An antibody Fv against a helical site on a sulfurtransferase

A lone tryptophan, set in a helix rich in small residues, is the landmark of this site on a sulfurtransferase from Actinomycetota. A second helix and the flanking loops complete the surface.

Target: MVTPAEEQPETITVDAWLTGARASLDRVQPQDLAQEIADGAIVIDTRDSADREAEGALPGAVIVTRNVLEWRMSPSSPTRLEGITADSRVIIVCNDGFSSSIAAAGLHDLGLPRATDLVGGYRAWRAAGN

Starting Fv: VH: EVQLVQSGAEVKKPGSSVKVSCKASGGNVSGSEISWVRQAPGQGLEWMGAIFLLNGKTNYAQKFQGRVTITADESTSTAYMELSSLRSEDTAVYYCARRNRHSSFLRYWGQGTLVTVSS VL: NFMLTQPHSVSESPGKTVTISCTRSSGSTDPLVVQWYQQRPGSAPTTVIYENSKRPSGVPDRFSGSIDSSSNSASLTISGLKTEDEADYYCQSVNTDTRNYIFGGGTKLTVL

All structures and effects on binding here are computed, not measured. Numbering runs sequentially along each chain. HC and LC mark the antibody's heavy and light chains, and residues without a prefix are the target's. Each mutant is built on the best design so far, the baseline.

1. HC R99->S and HC R107->L replace two CDR-H3 arginines, the first hydrogen-bonded to S24 and the second salt-bridged to E7. Compared with the baseline, the pair is predicted to reduce affinity sharply. No reliable pose emerges, which suggests that at least one arginine helps hold the loop on the target.

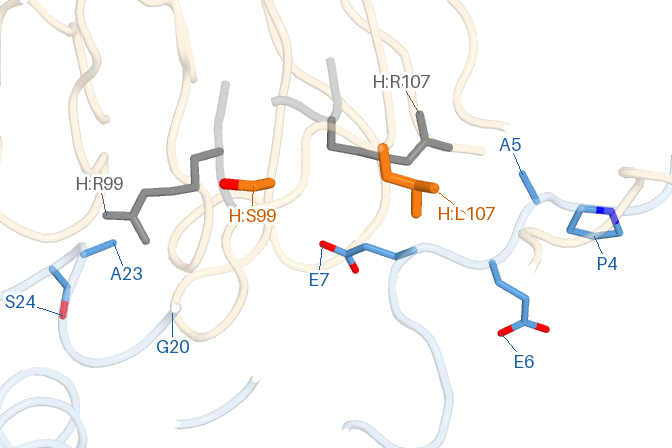
HC R99->S and HC R107->L near E7, G20 and S24, with old side chains gray, new ones orange and target residues blue. Only one of the repeated predictions is pictured each time, with dashes for its possible hydrogen bonds; the discussion ignores those that don't recur across predictions.

2. LC E51->V and LC K54->L alter CDR-L2, where the glutamate lies against I12 and A16 and the lysine bonds to the T11 backbone. Predicted binding deteriorates badly, and the model cannot place the Fv with confidence. Hydrocarbon side chains may be poor partners for this loop's exposed polar groups.

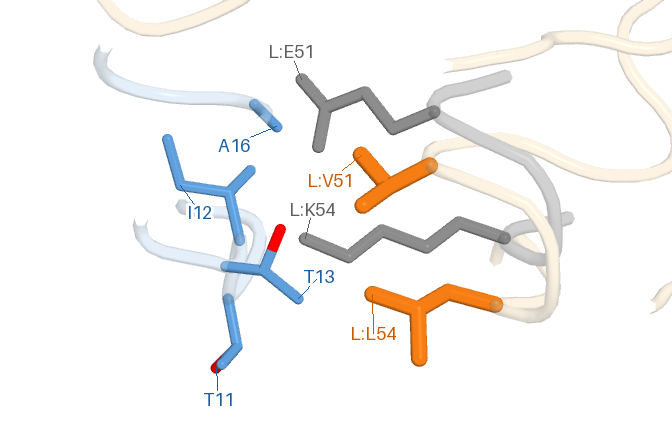
LC E51->V and LC K54->L beside T11, I12, T13 and A16.

3. HC H102->F and HC S104->P change a CDR-H3 histidine resting on A105 and a serine grazing T19 and G20. The modelled interface is better than the baseline's, and both edits are carried forward. The phenylalanine reaches W17, A21 and A105, the proline covers A16, T19 and G20, and HC R99 moves its hydrogen bond from S24 to the G20 backbone. Fuller burial of the helix face probably helps, though neither edit is tested alone.

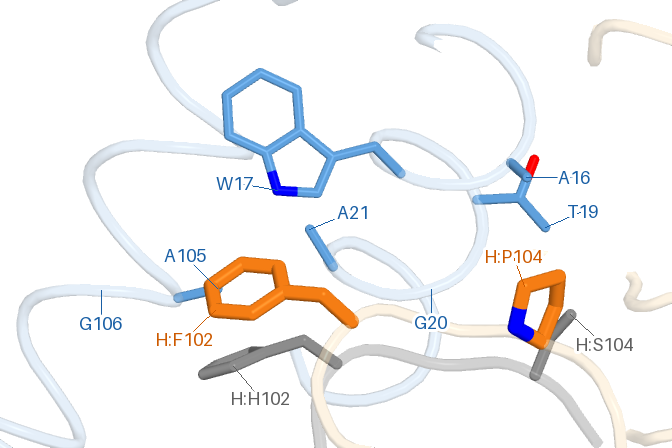
HC H102->F and HC S104->P with A16, W17, T19, G20, A21 and A105.

4. HC N55->H, HC R101->I and LC N95->D come together. The CDR-H2 asparagine touches P113, the CDR-H3 arginine bonds to the A105 backbone and pairs with D109, and the CDR-L3 asparagine has no lasting contact. The mutant is predicted to roughly preserve affinity, so the baseline stays. Histidine keeps P113, isoleucine meets S24, and HC R99 regains its S24 bond. The salt bridge seems dispensable, or else is compensated.

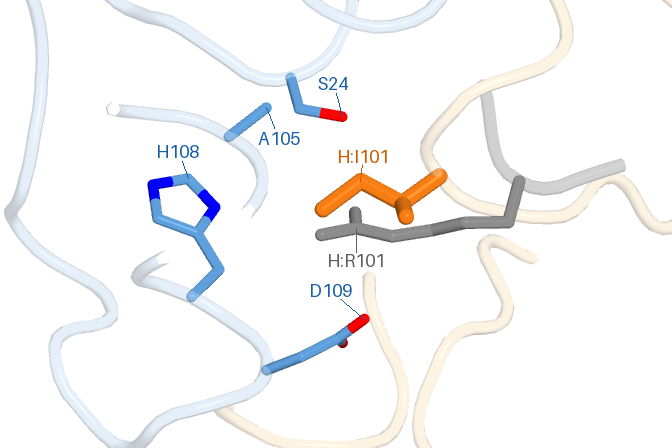
HC R101->I among S24, A105, H108 and D109.

5. HC F102->L swaps the ring lying on W17, A21 and A105, while LC Y50->G removes a framework tyrosine hydrogen-bonded to E10. Computed binding holds about steady, and neither edit is kept. Leucine only brushes I12, A16 and W17, and glycine makes no stable contact. HC R99 again picks up S24, but the contacts do not really explain why the losses cost so little.

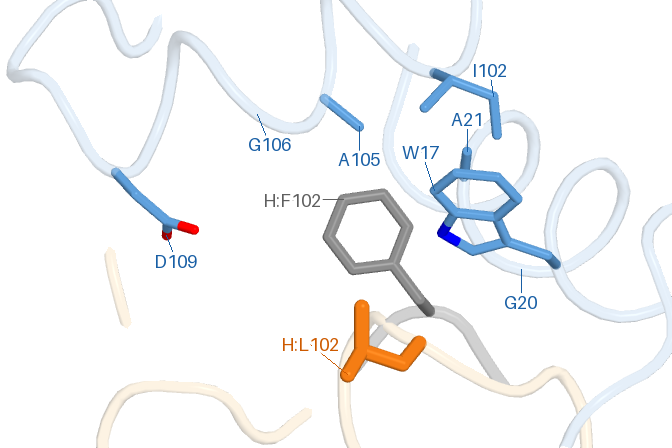
HC F102->L facing W17, A21, I102 and A105.

6. HC R99->Y and HC P104->A replace the arginine bonded to the G20 backbone and the proline over A16, T19 and G20. The predicted interface is far worse than the baseline's, with no dependable pose. As in mutant 1, losing the arginine's long hydrogen-bond donor is a plausible cause, although alanine may also loosen the loop.

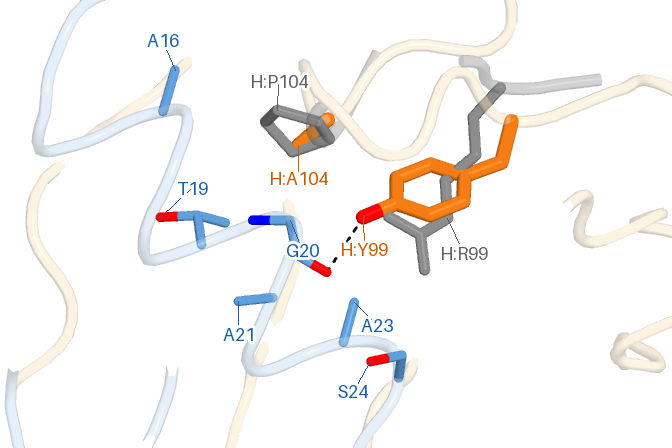
HC R99->Y and HC P104->A along A16, T19, G20 and S24.

7. HC F102->S takes the ring off W17, A21 and A105, and LC R99->F replaces a CDR-L3 arginine lying on A23 and D26. Affinity is expected to stay about the same, and the baseline stands. Serine barely reaches I12, while the new phenylalanine covers T19, R22 and A23. The Fv shifts, giving CDR-H2 contacts with A23, S24 and D109 that may offset those CDR-H3 loses.

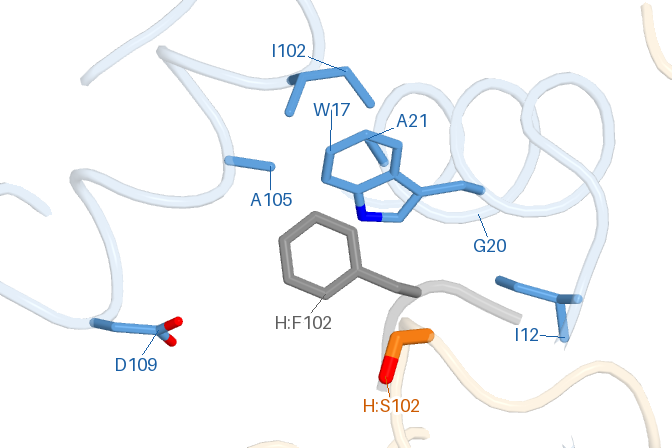
HC F102->S with I12, W17, A21 and A105.

8. LC E51->N, LC T96->D and LC R99->L span two loops. The glutamate touches I12 and A16 and bonds to the T13 backbone; in CDR-L3, the threonine meets T19 and R22, and the arginine A23 and D26. Modelled binding falls steeply against the baseline, leaving no trustworthy pose. Losing the CDR-L2 carboxylate could be responsible, as could a more negative CDR-L3 near D26.

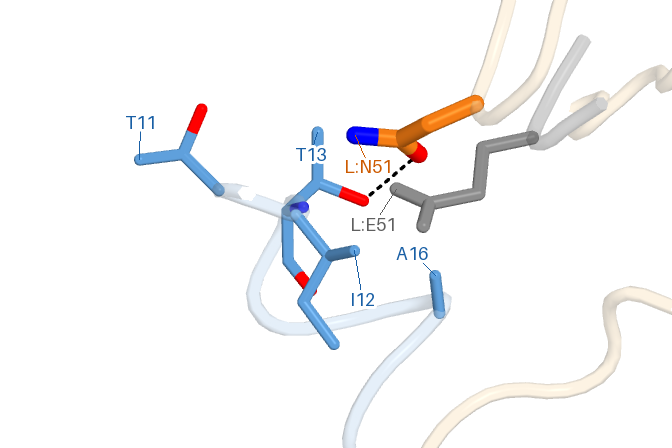
LC E51->N next to T11, I12, T13 and A16.

9. HC F102->S again removes the ring from W17, A21 and A105, now with LC K54->W at the lysine bonded to the T11 backbone and LC D97->L at a CDR-L3 position without steady contact. The computed interface is far worse than the baseline's. Serine skims I12, A16 and W17, tryptophan leans on T11, and leucine finds V119. Since mutant 7 tolerates the serine, suspicion falls on the LC edits, though that tolerance may depend on its shifted pose.

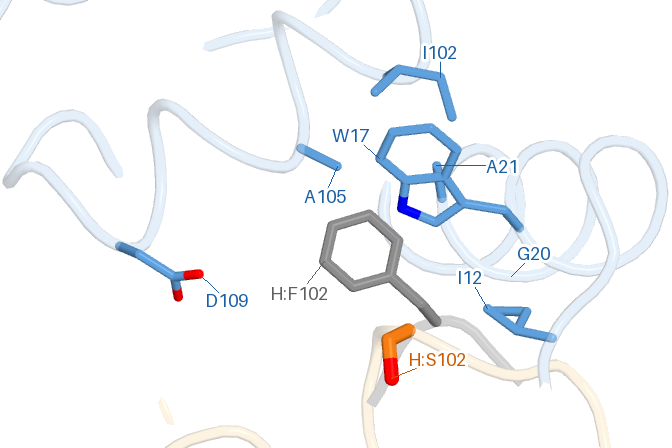
HC F102->S amid I12, W17, A21 and I102.

10. HC R99->G, HC R101->S and LC E51->T replace side chains bonded to the backbones of G20, A105 and T13, respectively; the second also pairs with D109. Together they are predicted to reduce affinity greatly, and no convincing pose forms. Because mutant 4 does without HC R101, the other two losses look likelier causes.

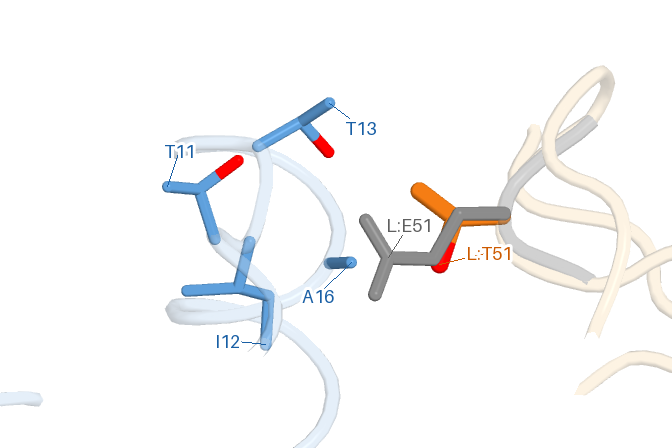
LC E51->T laid onto the baseline's pose, by T11, I12, T13 and A16.

11. HC N55->H changes the residue on P113, and LC E51->D shortens the acid that touches I12, A16 and the T13 backbone. Predicted binding improves greatly, making this the new baseline. Histidine stays on P113, while aspartate bonds to both backbone and side chain of T13 and still meets A16. LC Y50 takes over the T11 backbone bond from LC K54. The shorter carboxylate probably fits the start of the helix more closely. Histidine brings no evident gain in mutant 4, but its share here cannot be separated.

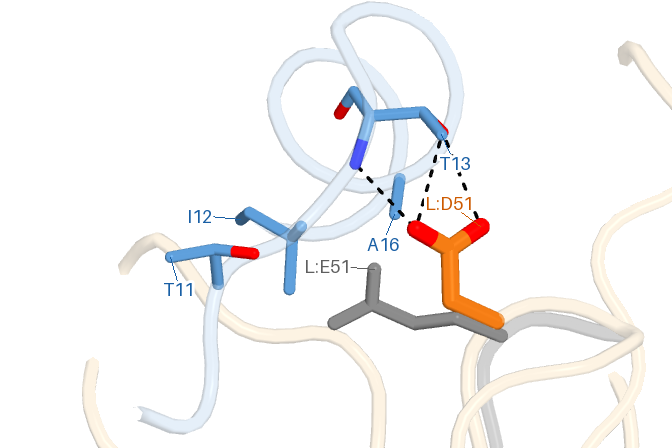
LC E51->D with T11, I12, T13 and A16.

12. LC P31->A replaces the CDR-L1 proline on D15, and LC R99->Y the arginine stretched along A23, L25 and D26. The modelled interface is far worse than the baseline's. Alanine still touches D15, and tyrosine contacts R22, A23 and R27. Lost loop rigidity or lost charge near D26 may matter, although mutant 7 accommodates phenylalanine here in a different pose.

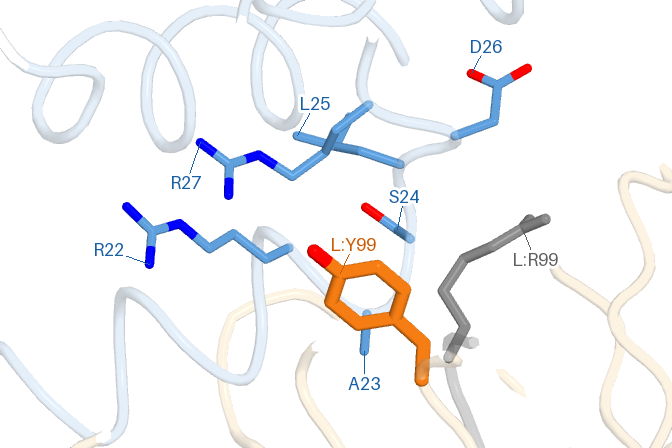
LC R99->Y against R22, A23, L25, D26 and R27.

13. HC L54->N, HC F105->L and LC Y101->F alter three glancing contacts: CDR-H2 with H108 and D109, CDR-H3 with E10, and CDR-L3 with A23. The set is predicted to enhance affinity, and all three are carried forward. Asparagine hydrogen-bonds to D109, leucine has no persistent contact, and phenylalanine settles on A23. An amide for the acid and a nonpolar ring for the alanine may both contribute.

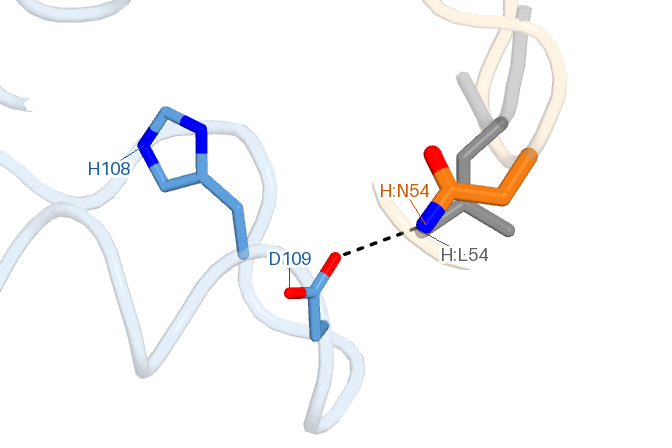
HC L54->N beside H108 and D109.

14. LC P31->K and LC V33->I edit CDR-L1, where both residues touch D15 and the valine also touches A16. Computed binding holds roughly steady, so the baseline is retained. Lysine adds a salt bridge to D15, and isoleucine repeats the valine's contacts. The ion pair may only just repay the cost of desolvating it.

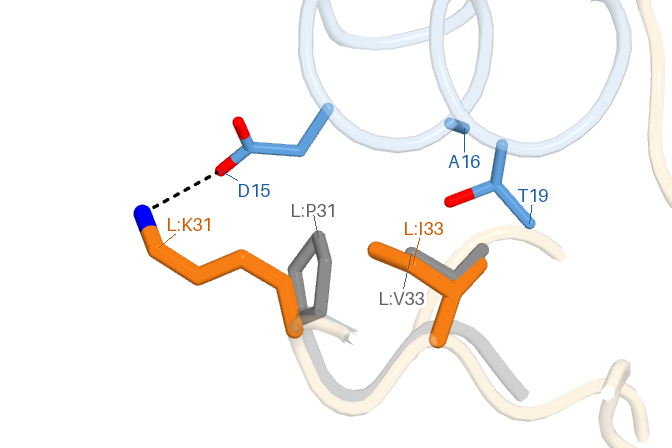
LC P31->K and LC V33->I near D15, A16 and T19.

The best design is mutant 13, predicted to bind far better than the start. It carries HC L54->N, HC N55->H, HC H102->F, HC S104->P, HC F105->L, LC E51->D and LC Y101->F.

Final Fv: VH: EVQLVQSGAEVKKPGSSVKVSCKASGGNVSGSEISWVRQAPGQGLEWMGAIFLNHGKTNYAQKFQGRVTITADESTSTAYMELSSLRSEDTAVYYCARRNRFSPLLRYWGQGTLVTVSS VL: NFMLTQPHSVSESPGKTVTISCTRSSGSTDPLVVQWYQQRPGSAPTTVIYDNSKRPSGVPDRFSGSIDSSSNSASLTISGLKTEDEADYYCQSVNTDTRNFIFGGGTKLTVL

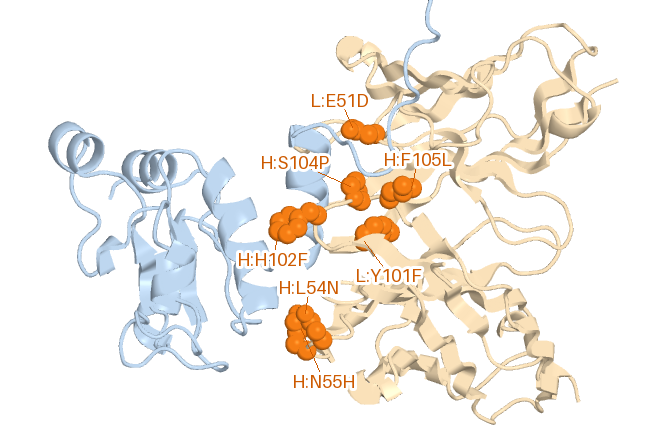
The whole final complex, with the target pale blue, the Fv pale orange and side chains that differ from the start as orange spheres.

For this target, the predictions favor nonpolar cover over the W17 helix, with hydrogen bonds at and around it. The strongest candidates for anchors are a short acid at LC 51, facing T13, and arginine at HC 99, reaching the G20 backbone. The preferred cover is proline at HC 104 and phenylalanine at HC 102 and LC 101, though HC 102 can accept smaller residues. At the rim, the best model has an amide at HC 54 for D109 and histidine at HC 55 on P113. Salt bridges to D109 or D15 appear to add little. Every mutant that removes HC R99, neutralizes LC 51 or makes LC 54 hydrophobic ranks far worse, so the predictions argue against those changes, with the caveat that each comes alongside other edits.